# Recognizing the helix-and-strand surface of a DUF3786 protein

This site on a DUF3786 domain-containing protein poses a mixed chemical problem. The target's Trp26, Trp40, Met43 and Tyr47 offer broad, largely nonpolar surfaces, yet beside them lie exposed backbone groups and the carboxylates of Glu57 and Asp60. A partner must cover the former without stranding the latter. All structures and binding effects described here are computed, and none is measured.

Target sequence: MEGQNMKESIGEIIESAKELFKSKGWGRNPQEINKIGCSWFAMTIAYEIGDEATLQESSDVDGDDILTPHMWVIYKNKCYDAETPDGVDDYLELPIFKRMKKRDLKKFMEKRKKVSPKNNK

The starting design, a 66-residue minibinder with three helices: HILKEVNRQIVSELKEKFNAGKPEVVKEAIEILFKFLEQYDDTNIKEVVKELEKKLQELIKEYAKQ

Every substitution is in the binder. Each mutant is made from, and compared with, the incumbent, meaning the best design so far.

## Helix 1 and its flanks

Val6→Ser/Arg8→Thr/Phe18→Trp has sharply diminished predicted affinity. Ser6 gives up a glancing contact with target Trp40, and Thr8 loses the arginine's hold on target Pro69. Trp18 keeps the phenylalanine's partners, target Ala46, Tyr47 and Leu55, while reaching Gly50 and hydrogen-bonding to the Ala53 backbone. Binder Val11 settles closer, but binder Pro23 and Ile30 lose contacts, so the larger ring may disturb the seating of helix 2.

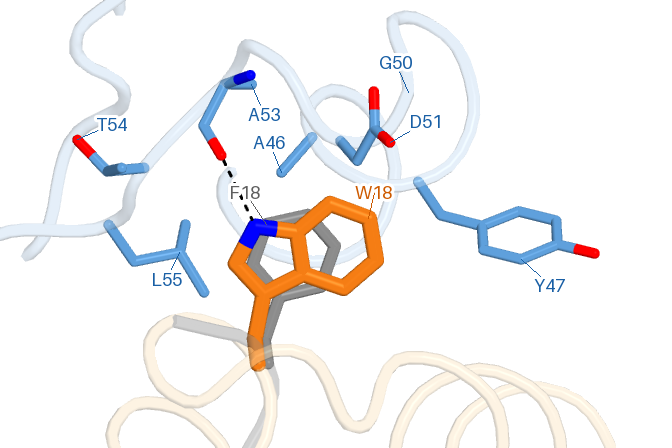
Phe18→Trp near target Ala46, Tyr47 and Leu55, with the old side chain gray, the new one orange and target residues blue. In every panel, a dashed line is a polar contact in that particular model; some don't hold up in repeat predictions, and the text doesn't count them.

Against the incumbent, Arg8→Ser/Val11→Thr/Asn19→Asp is predicted to be weaker. Shortening residue 8 again forfeits target Pro69. Thr11 rests on target Ser39, Trp40 and Met43, which valine only grazes, but brings a hydroxyl to a mostly nonpolar patch. Asp19 preserves the asparagine's contacts, including the hydrogen bond to the target's Leu55 backbone, while adding charge to an already acidic neighborhood. Any of these could contribute.

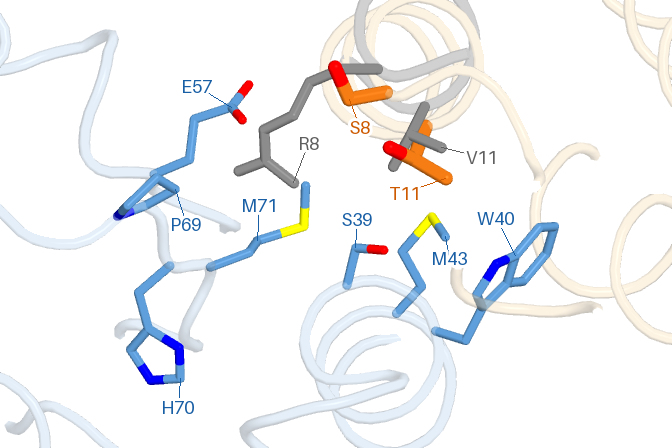
Val11→Thr and Arg8→Ser with target Ser39, Trp40, Met43 and Pro69.

The modelled interaction of Leu3→Glu/Lys15→Glu/Leu37→Phe loses much of its strength, and no reliable bound arrangement emerges. In the incumbent, both leucines touch target Trp26, while Lys15 lies across target Leu55 and Met71 and forms salt bridges with Glu57 and Asp60. Reversing that charge plausibly turns attraction into repulsion, though a carboxylate at position 3 or a ring at 37 may also be costly.

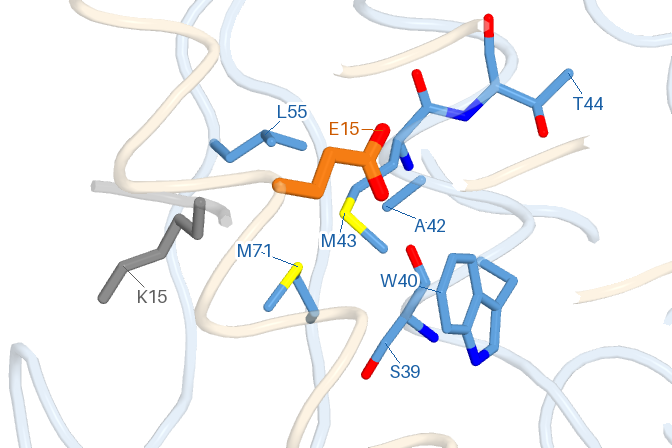
Lys15→Glu, overlaid on the earlier design's pose, with target residues including Met43, Leu55 and Met71.

## The N-terminal loop and the hydrophobic center

His1→Thr/Val11→Leu/Val48→Ala is a predicted gain for binding and becomes the incumbent. Leu11 packs against target Ser39 and Trp40, where valine makes only marginal contact. Thr1 surrenders the histidine's packing on target Trp26 and its hydrogen bond to the Gly25 backbone, but binder Lys4 gains a backbone-to-backbone hydrogen bond with target Ile36. Residue 48 stays off the interface. The longer nonpolar reach of leucine is an attractive explanation, although the rearranged terminus may share the credit.

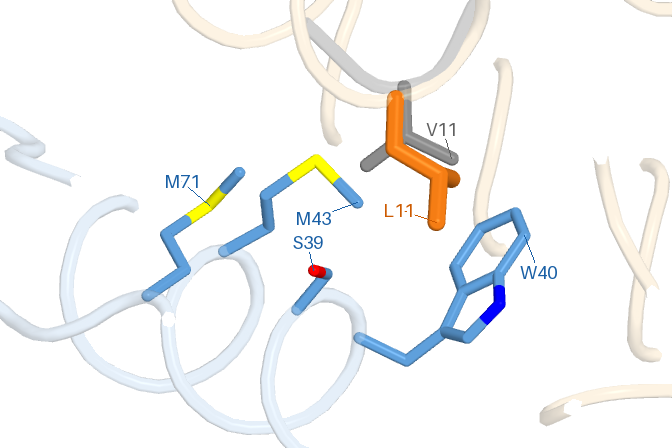
Val11→Leu beside target Ser39, Trp40, Met43 and Met71.

For Arg8→Tyr/Leu14→Val/Phe18→Tyr, computed affinity is diminished. Tyr8 trades target Pro69 for hydrogen bonds to Glu57 and the His70 backbone, and Val14 still touches target Met43. Tyr18 bonds to the target's Ala46 backbone but loses Tyr47, while binder Asn19 slips from target Thr54. The new polar contacts apparently fail to repay the lost packing.

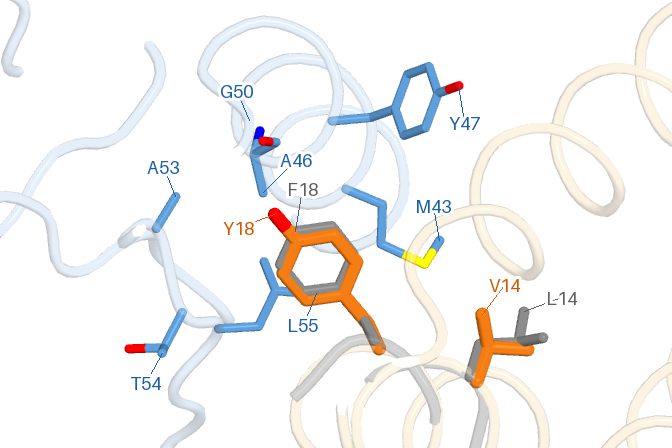
Phe18→Tyr and Leu14→Val near target Met43, Ala46, Tyr47 and Leu55.

Leu3→Met/Leu37→Asp is about equivalent to the incumbent in the prediction and is not kept. Met3 retains target Trp26 and Trp40, adds Phe21 and Gly37, and makes a backbone hydrogen bond to Trp40. Asp37 still lies against target Trp26 and now hydrogen-bonds to it, which may offset the cost of placing a charge there.

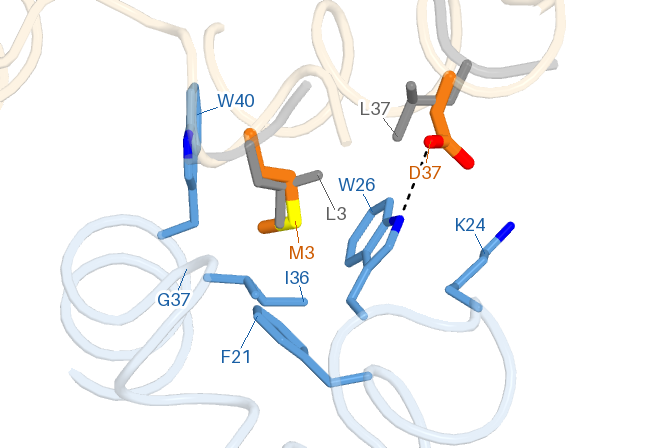
Leu3→Met and Leu37→Asp around target Phe21, Trp26 and Trp40.

## The strand edge at target Leu55

With Lys15→Ser/Phe18→Val, the predicted interaction loses strength heavily, and the binder finds no convincing placement. Serine cannot supply the lysine's salt bridges to target Glu57 and Asp60, and valine lacks the ring that spans target Ala46, Tyr47 and Leu55. Both original side chains cover Leu55, so shrinking them together probably strips this edge of its packing.

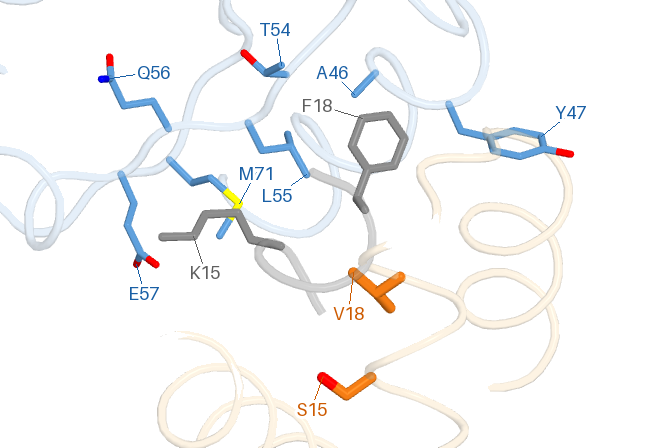
Lys15→Ser and Phe18→Val, overlaid on the earlier design's pose, near target Tyr47, Leu55 and Glu57.

Glu16→Asn/Phe18→Val/Phe34→Tyr is a large predicted loss for binding, again without a dependable complex. Removing Glu16 should, if anything, ease repulsion from target Asp60, while Tyr34 adds a hydroxyl to a ring that had rested on target Leu20 and Trp26. Suspicion falls on Val18, shared with the previous mutant, although it is never tested alone.

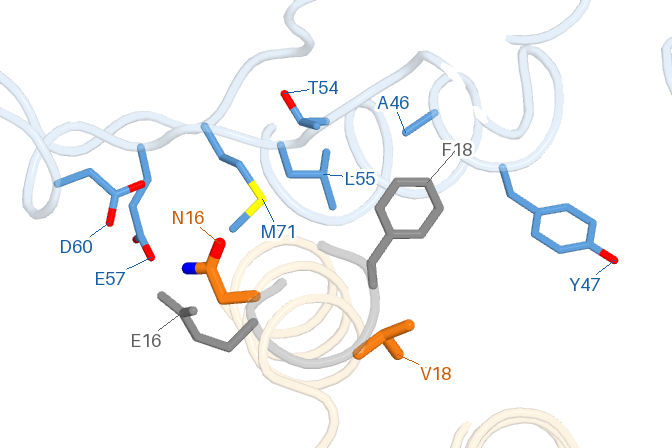
Phe18→Val and Glu16→Asn, overlaid on the earlier design's pose, near target Tyr47, Leu55 and Asp60.

## Helix 2 and the surface around target Tyr47

Pro23→Arg/Phe34→Ile has improved predicted affinity and takes over as the incumbent. Where proline simply touches target Tyr47, arginine hydrogen-bonds to the backbone of target Ala46, Gly50 and Ala53. Carbonyls at the end of a helix lack their usual helical partners, and a guanidinium group can serve several at once. Binder Val26 now covers Tyr47, while Ile34 keeps target Trp26 and exchanges Leu20 for Lys24. This capping likely helps, but its effect cannot be separated from that of Ile34.

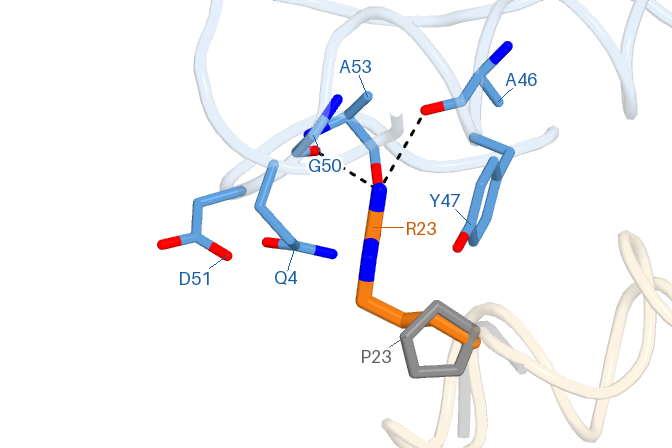
Pro23→Arg near target Ala46, Tyr47, Gly50 and Ala53.

Compared with this incumbent, Val6→Thr/Glu38→Asp is computed to be weaker. Residue 6 skims target Trp40 in either form, residue 38 has no lasting target contact, and binder Ala29 even gains contact with Trp40. The contacts do not explain the decline.

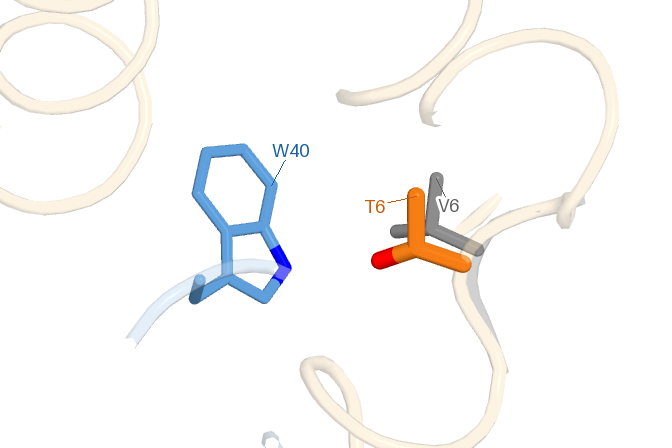
Val6→Thr beside target Trp40.

The modelled interaction of Glu28→Asp/Ile45→Leu keeps roughly its strength, and the incumbent stands. Both changes are conservative, and neither position engages the target before or after.

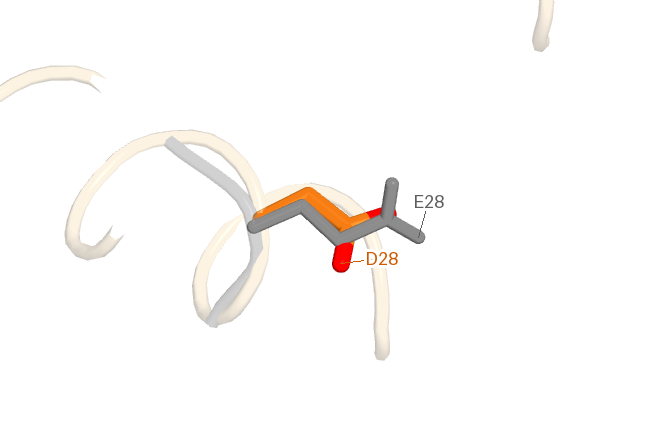
Glu28→Asp, with no target residue near enough to be drawn.

Glu24→Gln/Asn44→Gln is a loss for predicted binding. Gln24 preserves the glutamate's packing and hydrogen bond with target Tyr47, and residue 44 remains out of contact. Binder Arg23, however, shifts a backbone hydrogen bond from target Ala53 to Tyr47. The neighboring negative charge may help orient the arginine, though the evidence is indirect.

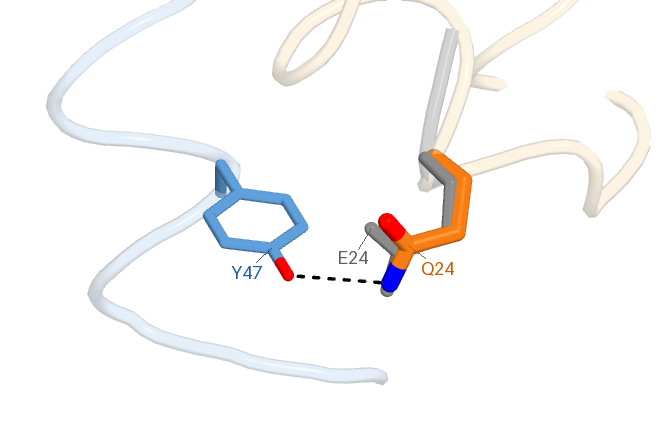
Glu24→Gln beside target Tyr47.

## The tryptophan face and the interface rim

For Glu16→Lys/Leu33→Arg, expected affinity is diminished. Lys16 removes a like charge near target Asp60 but forms no steady contact. Leu33 bridges target Trp26 and Trp40, whereas Arg33 touches only Trp40. Binder Leu3 also loses Trp40, and binder Lys4 loses its backbone bond to target Ile36. A charged group between the indoles seems to unsettle the surrounding packing.

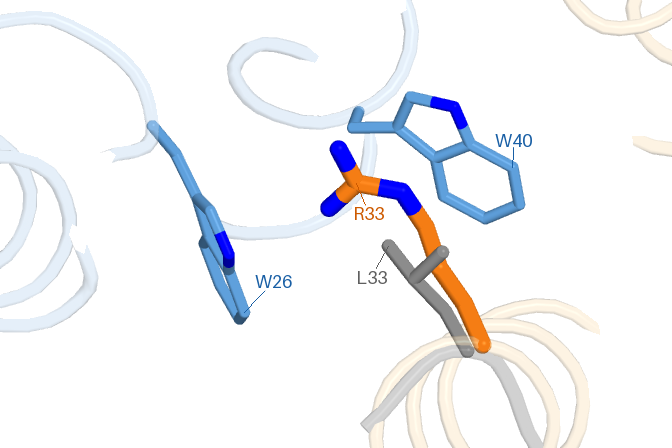
Leu33→Arg with target Trp26 and Trp40.

Lys4→Gln/Leu14→Ile/Ile45→Leu is predicted to be roughly equivalent to the incumbent and is set aside. Gln4 retains the packing and hydrogen bond with target Ile36, as suits a bond made through the main chain. Ile14 covers target Met43 as leucine does, and residue 45 remains outside the interface.

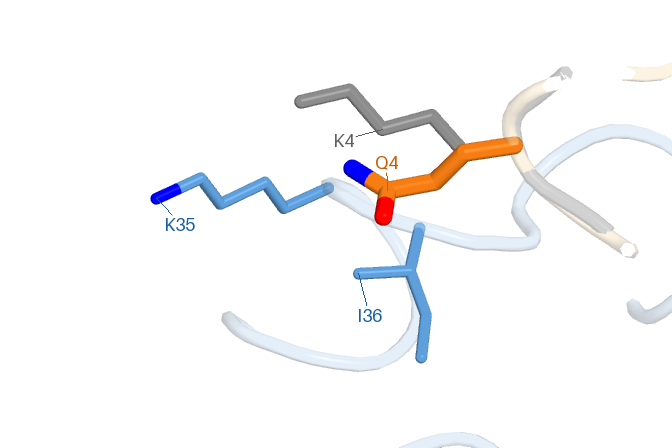
Lys4→Gln beside target Lys35 and Ile36.

The computed interaction of Arg23→Lys/Leu37→Lys loses strength steeply. Lys23 forms a salt bridge with target Asp51 but abandons the arginine's backbone hydrogen bonds, and binder Glu24 and Val26 both release target Tyr47. Lys37 still rests on target Trp26. Positive charge alone appears a poor replacement for guanidinium geometry, although Lys37 may add its own penalty.

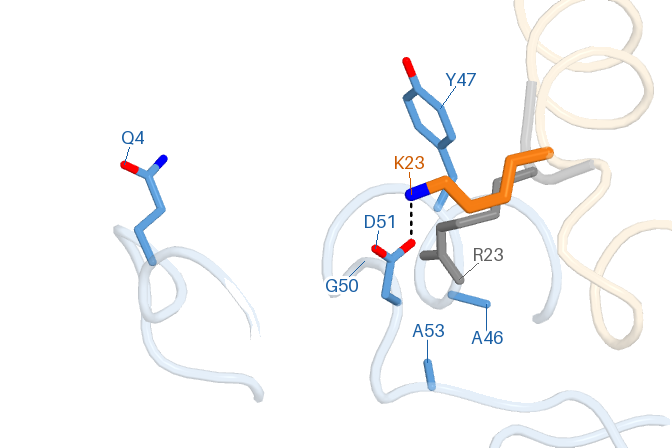
Arg23→Lys near target Ala46, Gly50, Asp51 and Ala53.

Lys4→Gln/Lys35→Glu/Glu38→Asp is essentially binding-neutral in the prediction and is not adopted. Gln4 again holds target Ile36, while binder positions 35 and 38 stay clear of the target. Tolerance of Asp38 here points tentatively to Thr6 as the liability in the earlier Val6→Thr/Glu38→Asp mutant.

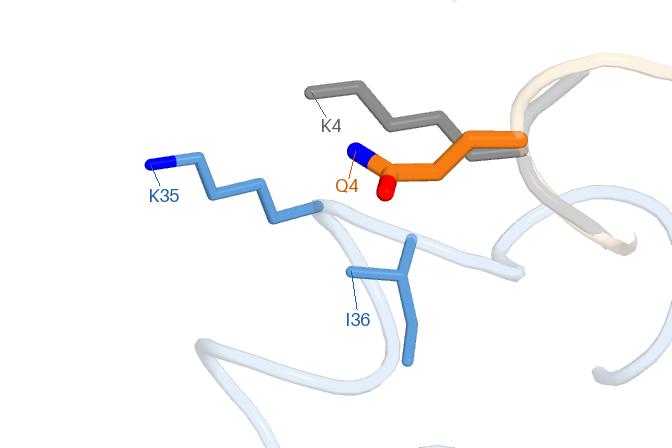
Lys4→Gln with target Lys35 and Ile36.

## The assembled interface

The best design overall carries His1→Thr/Val11→Leu/Pro23→Arg/Phe34→Ile/Val48→Ala. It is predicted to bind better than the starting design, with a confidently modelled interface.

Final sequence: TILKEVNRQILSELKEKFNAGKREVVKEAIEILIKFLEQYDDTNIKEAVKELEKKLQELIKEYAKQ

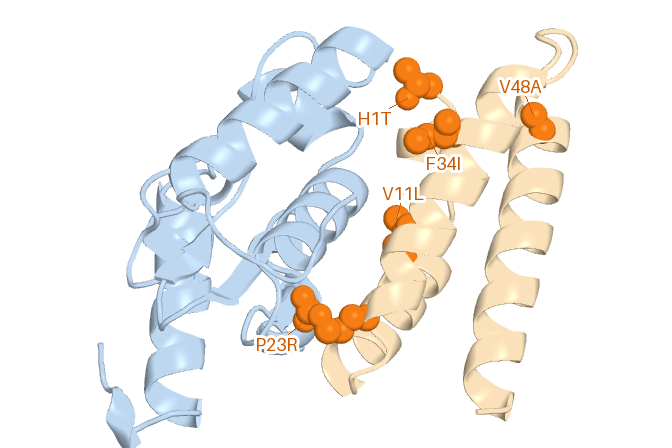
The final complex, with the target pale blue, the binder pale orange and side chains that differ from the start as orange spheres.

The predictions favor a nonpolar center: binder Leu3, Leu11, Ile30, Leu33 and Ile34 over the target's Trp26 and Trp40 face, and leucine or isoleucine at position 14 against target Met43. Around it, they favor Phe18 across target Ala46, Tyr47 and Leu55, Lys15 at the target's Glu57 and Asp60, and Arg8 on target Pro69. They also favor Arg23 capping the target helix, with Glu24 beside it on target Tyr47. Binder positions 4, 28, 35 and 45 accept the changes tried.

Since the substitutions come in groups, the cautions are inferences. The predictions argue against resizing or hydroxylating Phe18, removing or reversing the charge of Lys15, replacing Arg23 with lysine, and putting a charge between the target's tryptophans at position 33. Extra hydrogen bonds do not by themselves mark a better design, particularly when they come at the expense of packing.